Mutating a minibinder against a Bacteroides leucine-rich repeat domain-containing protein

Target sequence: MTGCKYQNCSGLTSIVIGNGIKRLPTYVFGGCTSLSSIIIPANVETIETKAFKDCSALKEIHVKNPLPPTVYDAFSTYSHVVLYVPIGSKEAYQNHSIWGKFSTIIEE

Starting binder, the first template: QGPTLSAREMVRIYEKLKRRGLIRADMQMTLNPDGTITIRFTSESSIEDFRRFFALKSPEELRAILEEQ

Predicted starting complex, target first:
């Protein structure tokens, strides 16, 4: 089975995910190399493997769910990205096995 | 690697697929004034359409769509 191996989305700088979306599927934003920021709305409960693979310009992730979504190996880096989480939820994200890999977690 | 698609090429592909009824109106791709792209998804099917038609296709497959009638 061939997975995503292309980086076609280099002109894409803004993604707006609607509130009716519960799941970000495998590879969906793979290769979005000019995406610097994304808002993951509160209804997103699952982020699948490599959904953000090679999002090399990503600097900010704004997650709106006070409970950390289920996430698999979705991200390529954790050290250059600020994870913004809801007020009161910082400990839950810090203690999560994957979300806690982000070196900077800030409540907003 | 082959050349990446420009923002304008991506928008033209999106509009072709939309005219053919292959992408529903609940995915909206917009060319911004600065030449970049914003995509809006309102449903699970719109996220999957983007994955199917853009994330999983080669640059060559996408350029072939531009050349179709």
């Amino acid at each position: 089975m061939t997975g995503c191996k292309y980086q076609n989305c280099s002109g894409l700088t803004s993604i707006v995910i609607g509130n009716g979306i519960k799941r970000l599927p495998t590879y969906v934003f793979g290769g979005c190399t000019s995406l610097s920021s994304i808002i993951i709305p509160a209804n997103v409960e699952t982020i699948e493997t490599k959904a953000f693979k090679d999002c090399s310009a990503l600097k900010e992730i704004h997650v709106k769910n006070p409970l950390p979504p289920t996430v698999y190996d979705a991200f390529s880096t954790y050290s250059h990205v600020v994870l913004y989480v809801p007020i009161g939820s910082k400990e839950a994200y810090q203690n999560h096995s994957i979300w806690g890999k982000f070196s900077t977690i800030i409540e907003e | 690697q082959g050349p990446t698609l420009s923002a304008r090429e991506m928008v033209r592909i999106y509009e072709k697929l939309k005219r053919r009824g292959l992408i529903r109106a609940d995915m909206q791709m917009t060319l911004n004034p600065d030449g970049t792209i914003t995509i809006r998804f309102t449903s699970e099917s719109s996220i999957e359409d983007f994955r199917r038609f853009f994330a999983l296709k080669s640059p060559e497959e996408l350029r072939a769509i531009l050349e179709e009638q």

All structures and effects described here come from computer prediction, not from measurement.

1. Q: Binder loop residues L5 and S43 graze target N8/S10 and I21 respectively, while helical L56 has no steady partner. Does L5F/S43V/L56Q help, hurt or do neither? A: It is predicted to hurt, so the template stays. F5 rests on N8, V43 still grazes I21, and Q56 brushes Y6. Binder I37 loses its backbone hydrogen bond to G11, which may weaken the strand pairing.

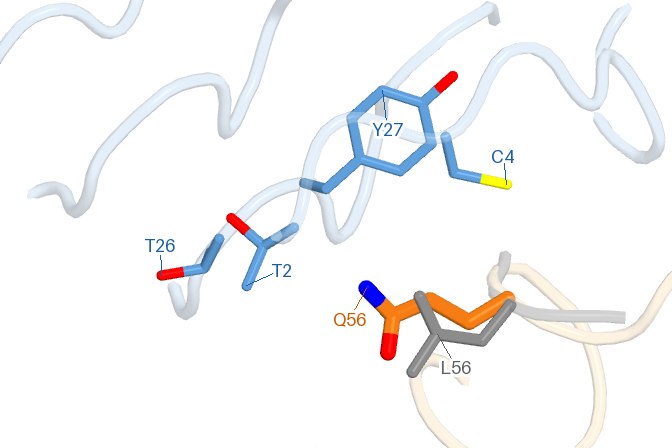
Binder L56Q near target C4, T26 and Y27, with the old side chain gray, the new one orange and target residues blue. Dashes in these pictures mark polar contacts in a single prediction; some don't hold up in repeat predictions, and the text doesn't count them.

2. Q: Binder S43 only skims target I21. How does S43A alone affect binding strength? A: Predicted strength is about the same, and the template stays. Alanine skims I21 too, suggesting that the hydroxyl contributes little.

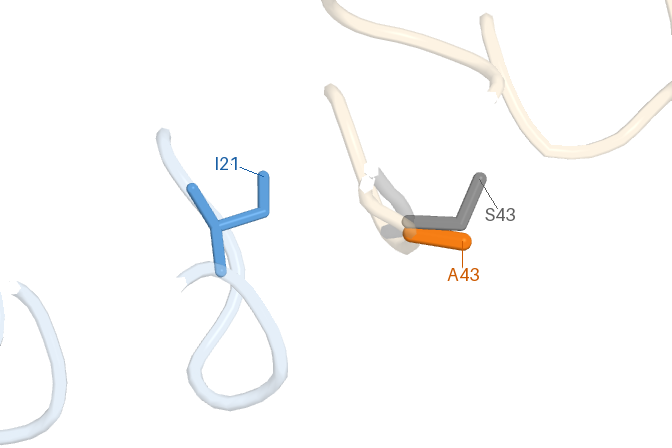
Binder S43A beside target I21.

3. Q: Binder strand residue I39 lies against target L12 and makes backbone hydrogen bonds to S14 and V16. What happens to affinity with I39V? A: Predicted affinity rises, and this candidate becomes the template. Valine keeps those contacts, and binder M10 now reaches N8. A smaller side chain that still favors a strand may let the surfaces settle together.

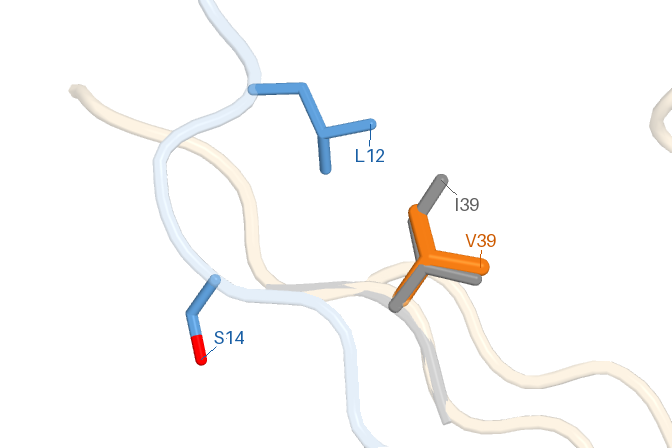
Binder I39V with target L12 and S14.

4. Q: Binder T36 hydrogen-bonds to target T13, R40 leans on V16, and L56 now meets Y27. True or false: T36Y/R40L/L56I weakens binding. A: True, by prediction, so the template stands. L40 still meets V16, but Y36 touches G11 and T13 without the hydrogen bond, and I56 leaves Y27. Either loss could contribute.

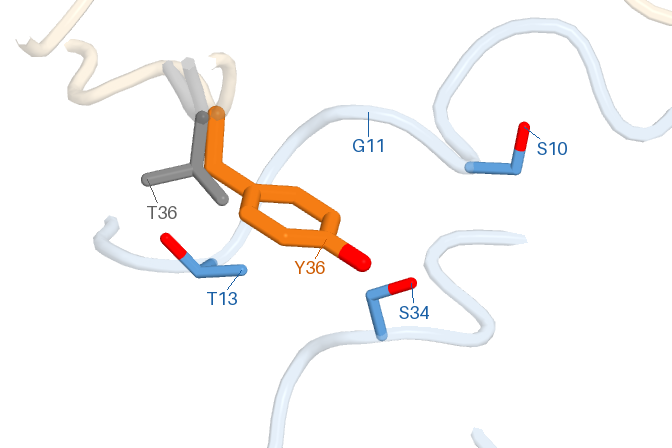
Binder T36Y near target S10, G11 and T13.

5. Q: Binder L5 lightly touches target N8 and S10. Is the L5M variant a weaker or stronger partner? A: Neither, in the prediction, and it is not kept. Methionine only brushes Q7, N8 and S10, so this loop position seems peripheral.

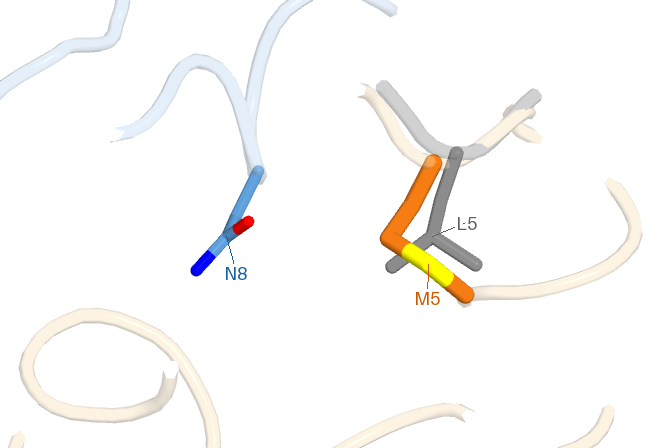
Binder L5M beside target N8.

6. Q: Binder N32 grazes target T13, while helical A55 and L56 rest on V28 and Y27. Is N32D/A55P/L56M helpful, harmful or neutral? A: It is predicted to be neutral, leaving the template unchanged. D32 has no steady partner, while P55 and M56 preserve the old contacts. Proline usually disrupts helices but may be tolerated this near the helix end.

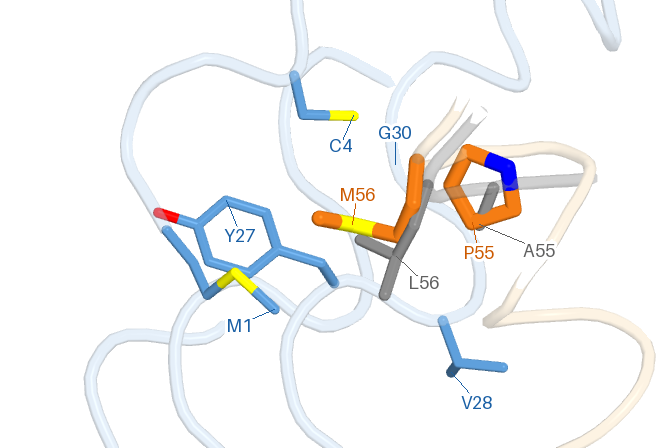
Binder A55P/L56M near target C4, Y27 and V28.

7. Q: Binder T38 touches target S14, E44 meets I21 and hydrogen-bonds to the K22/R23 backbone, and R51 covers P25/V28 while bonding to the T26 backbone. What does T38L/E44T/R51L do to binding strength? A: Predicted strength drops sharply, and the template stays. L38 and L51 retain their packing, but the hydrogen bonds from 44 and 51 vanish. Threonine is probably too short, and leucine has no polar group to offer.

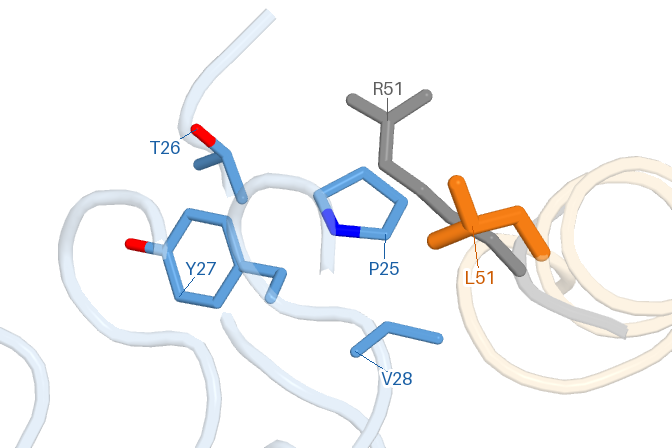
Binder R51L with target P25, T26 and V28.

8. Q: Binder P59, in the last helix, sits against target Y6. Where does affinity go with P59A? A: Predicted affinity holds steady, so the template remains. A59 merely brushes K5, and binder K57 and S58 lose their contacts with N8 and Y6. This edge appears to matter little.

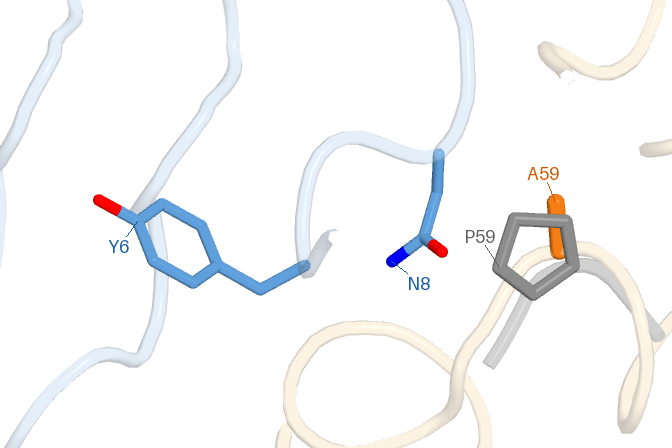
Binder P59A near target Y6 and N8.

9. Q: Binder I37 touches target G11/L12 and pairs with the G11, T13 and S14 backbone. F41 meets I15/F29, and I47 meets I21, P25, V28 and F29. True or false: I37A/F41W/I47L makes a weaker binder. A: True, it is predicted to be much weaker, and the template stands. A37 loses its packing and the S14 bond, W41 keeps the old contacts, and L47 adds L24. Binder F50 leaves F29, hinting that tryptophan or leucine distorts this hydrophobic cluster.

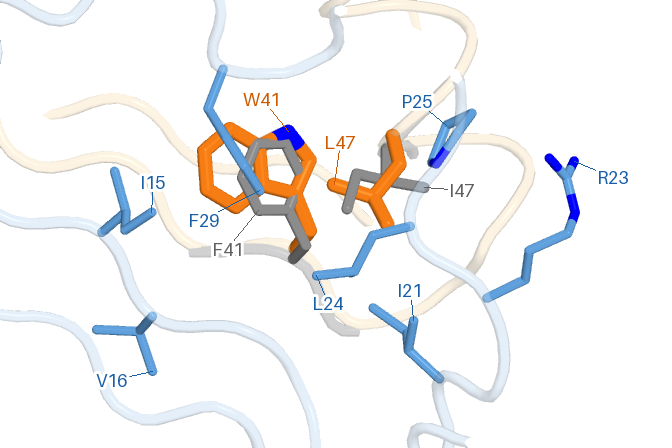
Binder F41W/I47L among target I15, I21, L24, P25 and F29.

10. Q: Binder I47 sits in that cluster, F50 spans target C9, L12, V28 and F29, and L56 touches Y27. Is I47M/F50M/L56R a stronger or weaker partner? A: Weaker, as modelled, and it is dropped. M47 adds L24, R56 only grazes Y27, and M50 retains just V28. Binder F54 and K57 lose their bonds to N8. A flexible chain may be a poor substitute for the broad ring at 50.

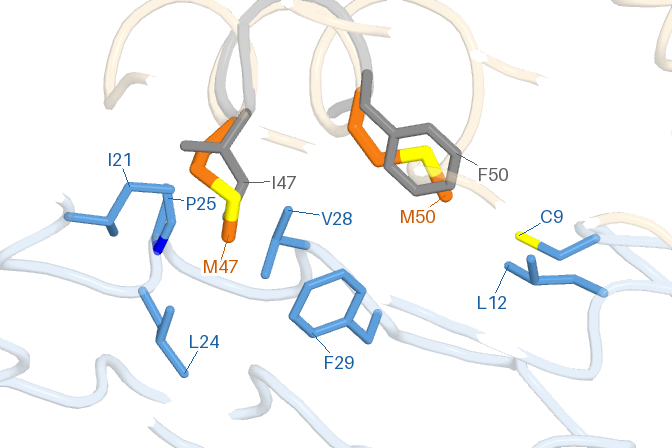
Binder I47M/F50M among target C9, L12, I21, P25, V28 and F29.

11. Q: Binder T36 hydrogen-bonds to target T13, I37 lies along G11/L12, and E44 touches I21 and bonds to the K22/R23 backbone. Does T36S/I37A/E44D help, hurt or change nothing? A: It is predicted to help and becomes the template. S36 and D44 keep their hydrogen bonds, and A37 still pairs with G11 and T13. Binder A7 now reaches G11 and V39 reaches I15, so shorter side chains may allow a closer fit. I37A also appeared in candidate 9, suggesting that its companions caused that decline.

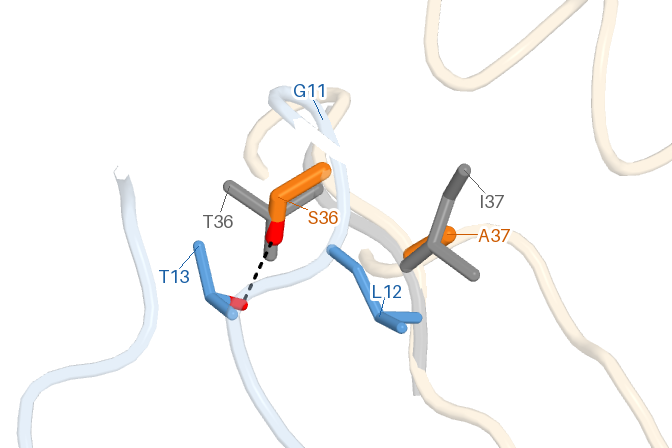
Binder I37A/T36S with target G11, L12 and T13.

12. Q: In the binder's helices, M10 touches target C9, I47 touches I21, P25 and F29, and A55 touches V28. How does binding strength respond to M10L/I47V/A55V? A: Predicted strength increases, making this the template. L10 covers C9, G11 and L12, V47 trades F29 for V28, and V55 reaches C4 and Y27. Better-fitting hydrophobic side chains are a plausible reason, though none is tested alone.

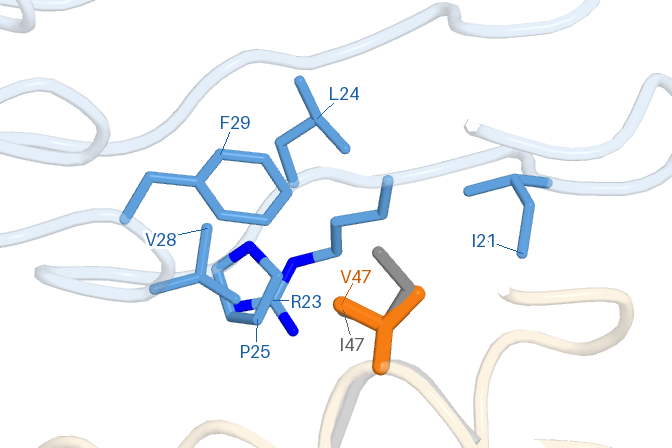
Binder I47V among target I21, P25, V28 and F29.

13. Q: Binder A37 pairs with the target G11/T13 backbone, S43 skims I21, and P59 meets Y6. What becomes of affinity with A37M/S43Y/P59T? A: Predicted affinity falls despite a new salt bridge from binder E48 to target R23, and the template stays. Y43 still skims I21, and T59 loses contact. M37 reaches L12 while binder L10 and F50 lose it, suggesting crowding.

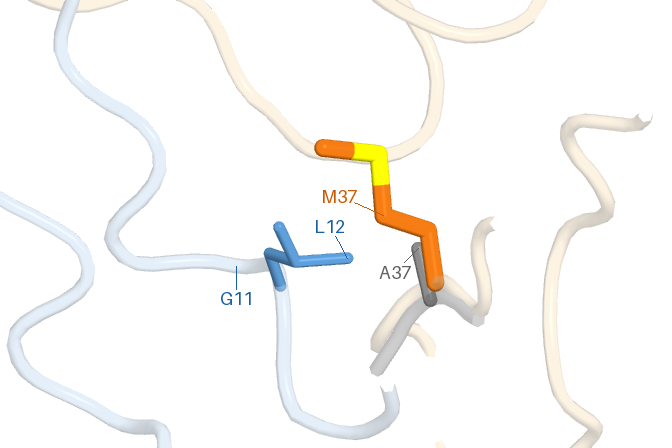
Binder A37M beside target G11 and L12.

14. Q: Binder A7, in the first helix, lies against target G11. True or false: A7S weakens binding. A: False; predicted binding hardly shifts, and the template remains. Serine keeps the contact and adds a hydrogen bond to the G11 backbone, which perhaps only replaces one with water.

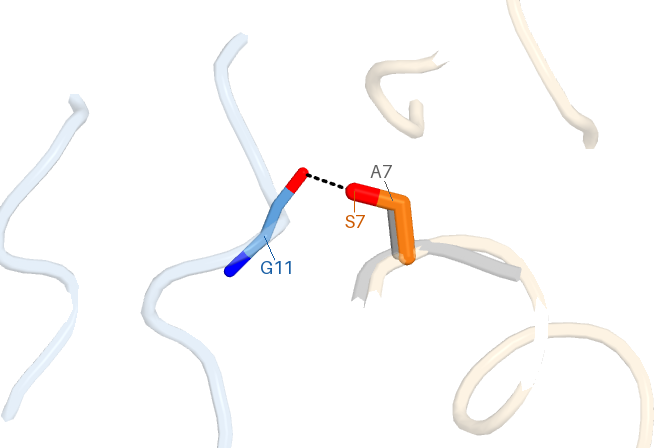
Binder A7S beside target G11.

15. Q: Binder A37 pairs with target G11/T13, F50 spans C9, L12, V28 and F29, and V55 meets C4/Y27. Is A37L/F50M/V55I a weaker or stronger partner? A: Far weaker, by prediction, so it is dropped. L37 gains L12 and a backbone bond to S14, and I55 shifts to C9, Y27 and V28. M50 holds only C9, while binder A7 and L10 lose contacts. Crowding at 37 and the missing ring are both plausible causes.

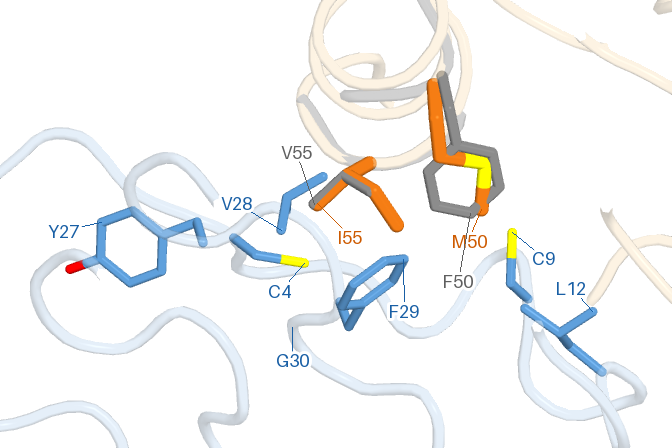
Binder V55I/F50M among target C4, C9, L12, Y27, V28 and F29.

16. Q: Binder F41 rests on target I15/F29 and pairs with the V16/G18 backbone. Is F41M helpful, harmful or neutral? A: Neutral in the prediction, and the template stays. Methionine loses I15 but keeps F29 and the backbone bonds, so a ring seems optional here.

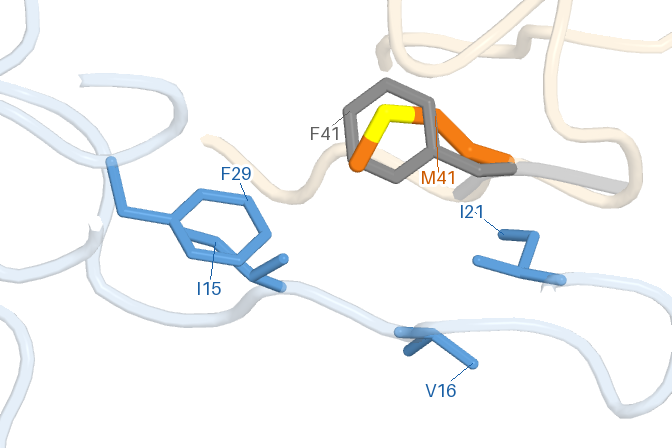
Binder F41M with target I15, V16 and F29.

17. Q: Binder L5 touches target N8, while strand residues V39 and F41 both touch I15. What is the effect of L5S/V39G/F41L on binding strength? A: Predicted strength decreases, and the template stands. S5 has no steady partner, and G39 and L41 keep their backbone bonds but leave I15 uncovered. Glycine may also loosen the strand.

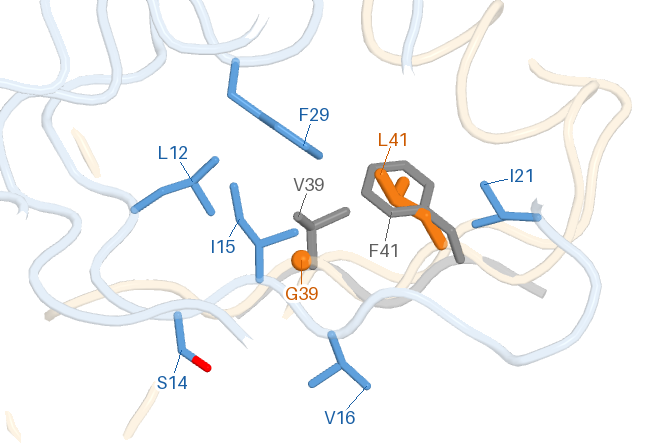
Binder F41L/V39G near target L12, I15, V16 and F29.

18. Q: Binder M29 has no steady target contact, R51 covers target P25/V28 and bonds to T26, and K57 bonds through its backbone to N8. What happens to affinity with M29R/R51K/K57R? A: Predicted affinity falls steeply, so the template stays. R57 keeps its bond, and K51 keeps T26 but loses P25/V28. R29 brings a charge near L12 as binder A7 and L10 lose contacts. Either disturbance could explain the fall.

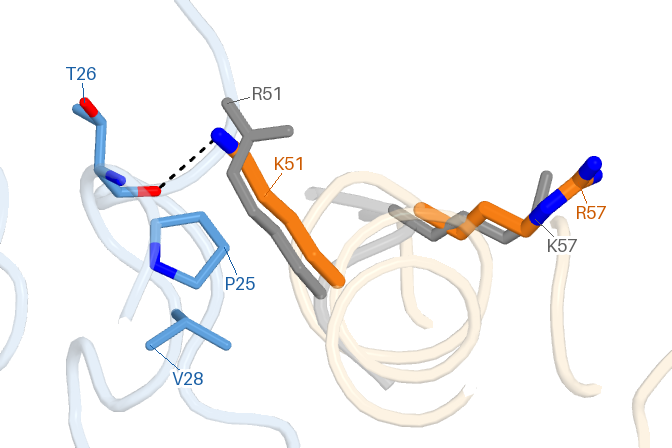
Binder R51K/K57R near target P25, T26 and V28.

The best design overall is candidate 12, which carries M10L/T36S/I37A/I39V/E44D/I47V/A55V. It is predicted to bind far better than the starting binder, with a confidently modelled interface.

Final sequence: QGPTLSARELVRIYEKLKRRGLIRADMQMTLNPDGSATVRFTSDSSVEDFRRFFVLKSPEELRAILEEQ

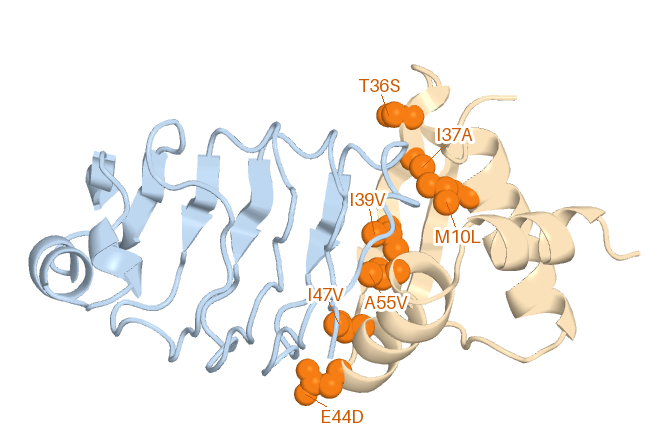
The final complex, with the target pale blue, the binder pale orange and side chains that differ from the start as orange spheres.

The predictions favor a binder whose strand at 36–41 pairs with the target backbone from G11 to G18. Along it, they favor a small hydroxyl side chain at 36 for target T13, alanine at 37, valine at 39, and phenylalanine or methionine at 41 for target F29. From the helices, they favor L10 and an aromatic F50 over target C9/L12, with compact valines at 47 and 55. Binder 44 suits a carboxylate for the K22/R23 backbone, and 51 suits arginine, which both packs and hydrogen-bonds.

Candidates with bulk at 36, methionine or leucine at 37 or 47, glycine at 39, arginine at 29, or replacements for F50 or R51 all fare worse in prediction, although these mutations are tested only in groups. Single mutations at binder 5, 7, 43 and 59 make little predicted difference, even when they add a hydrogen bond.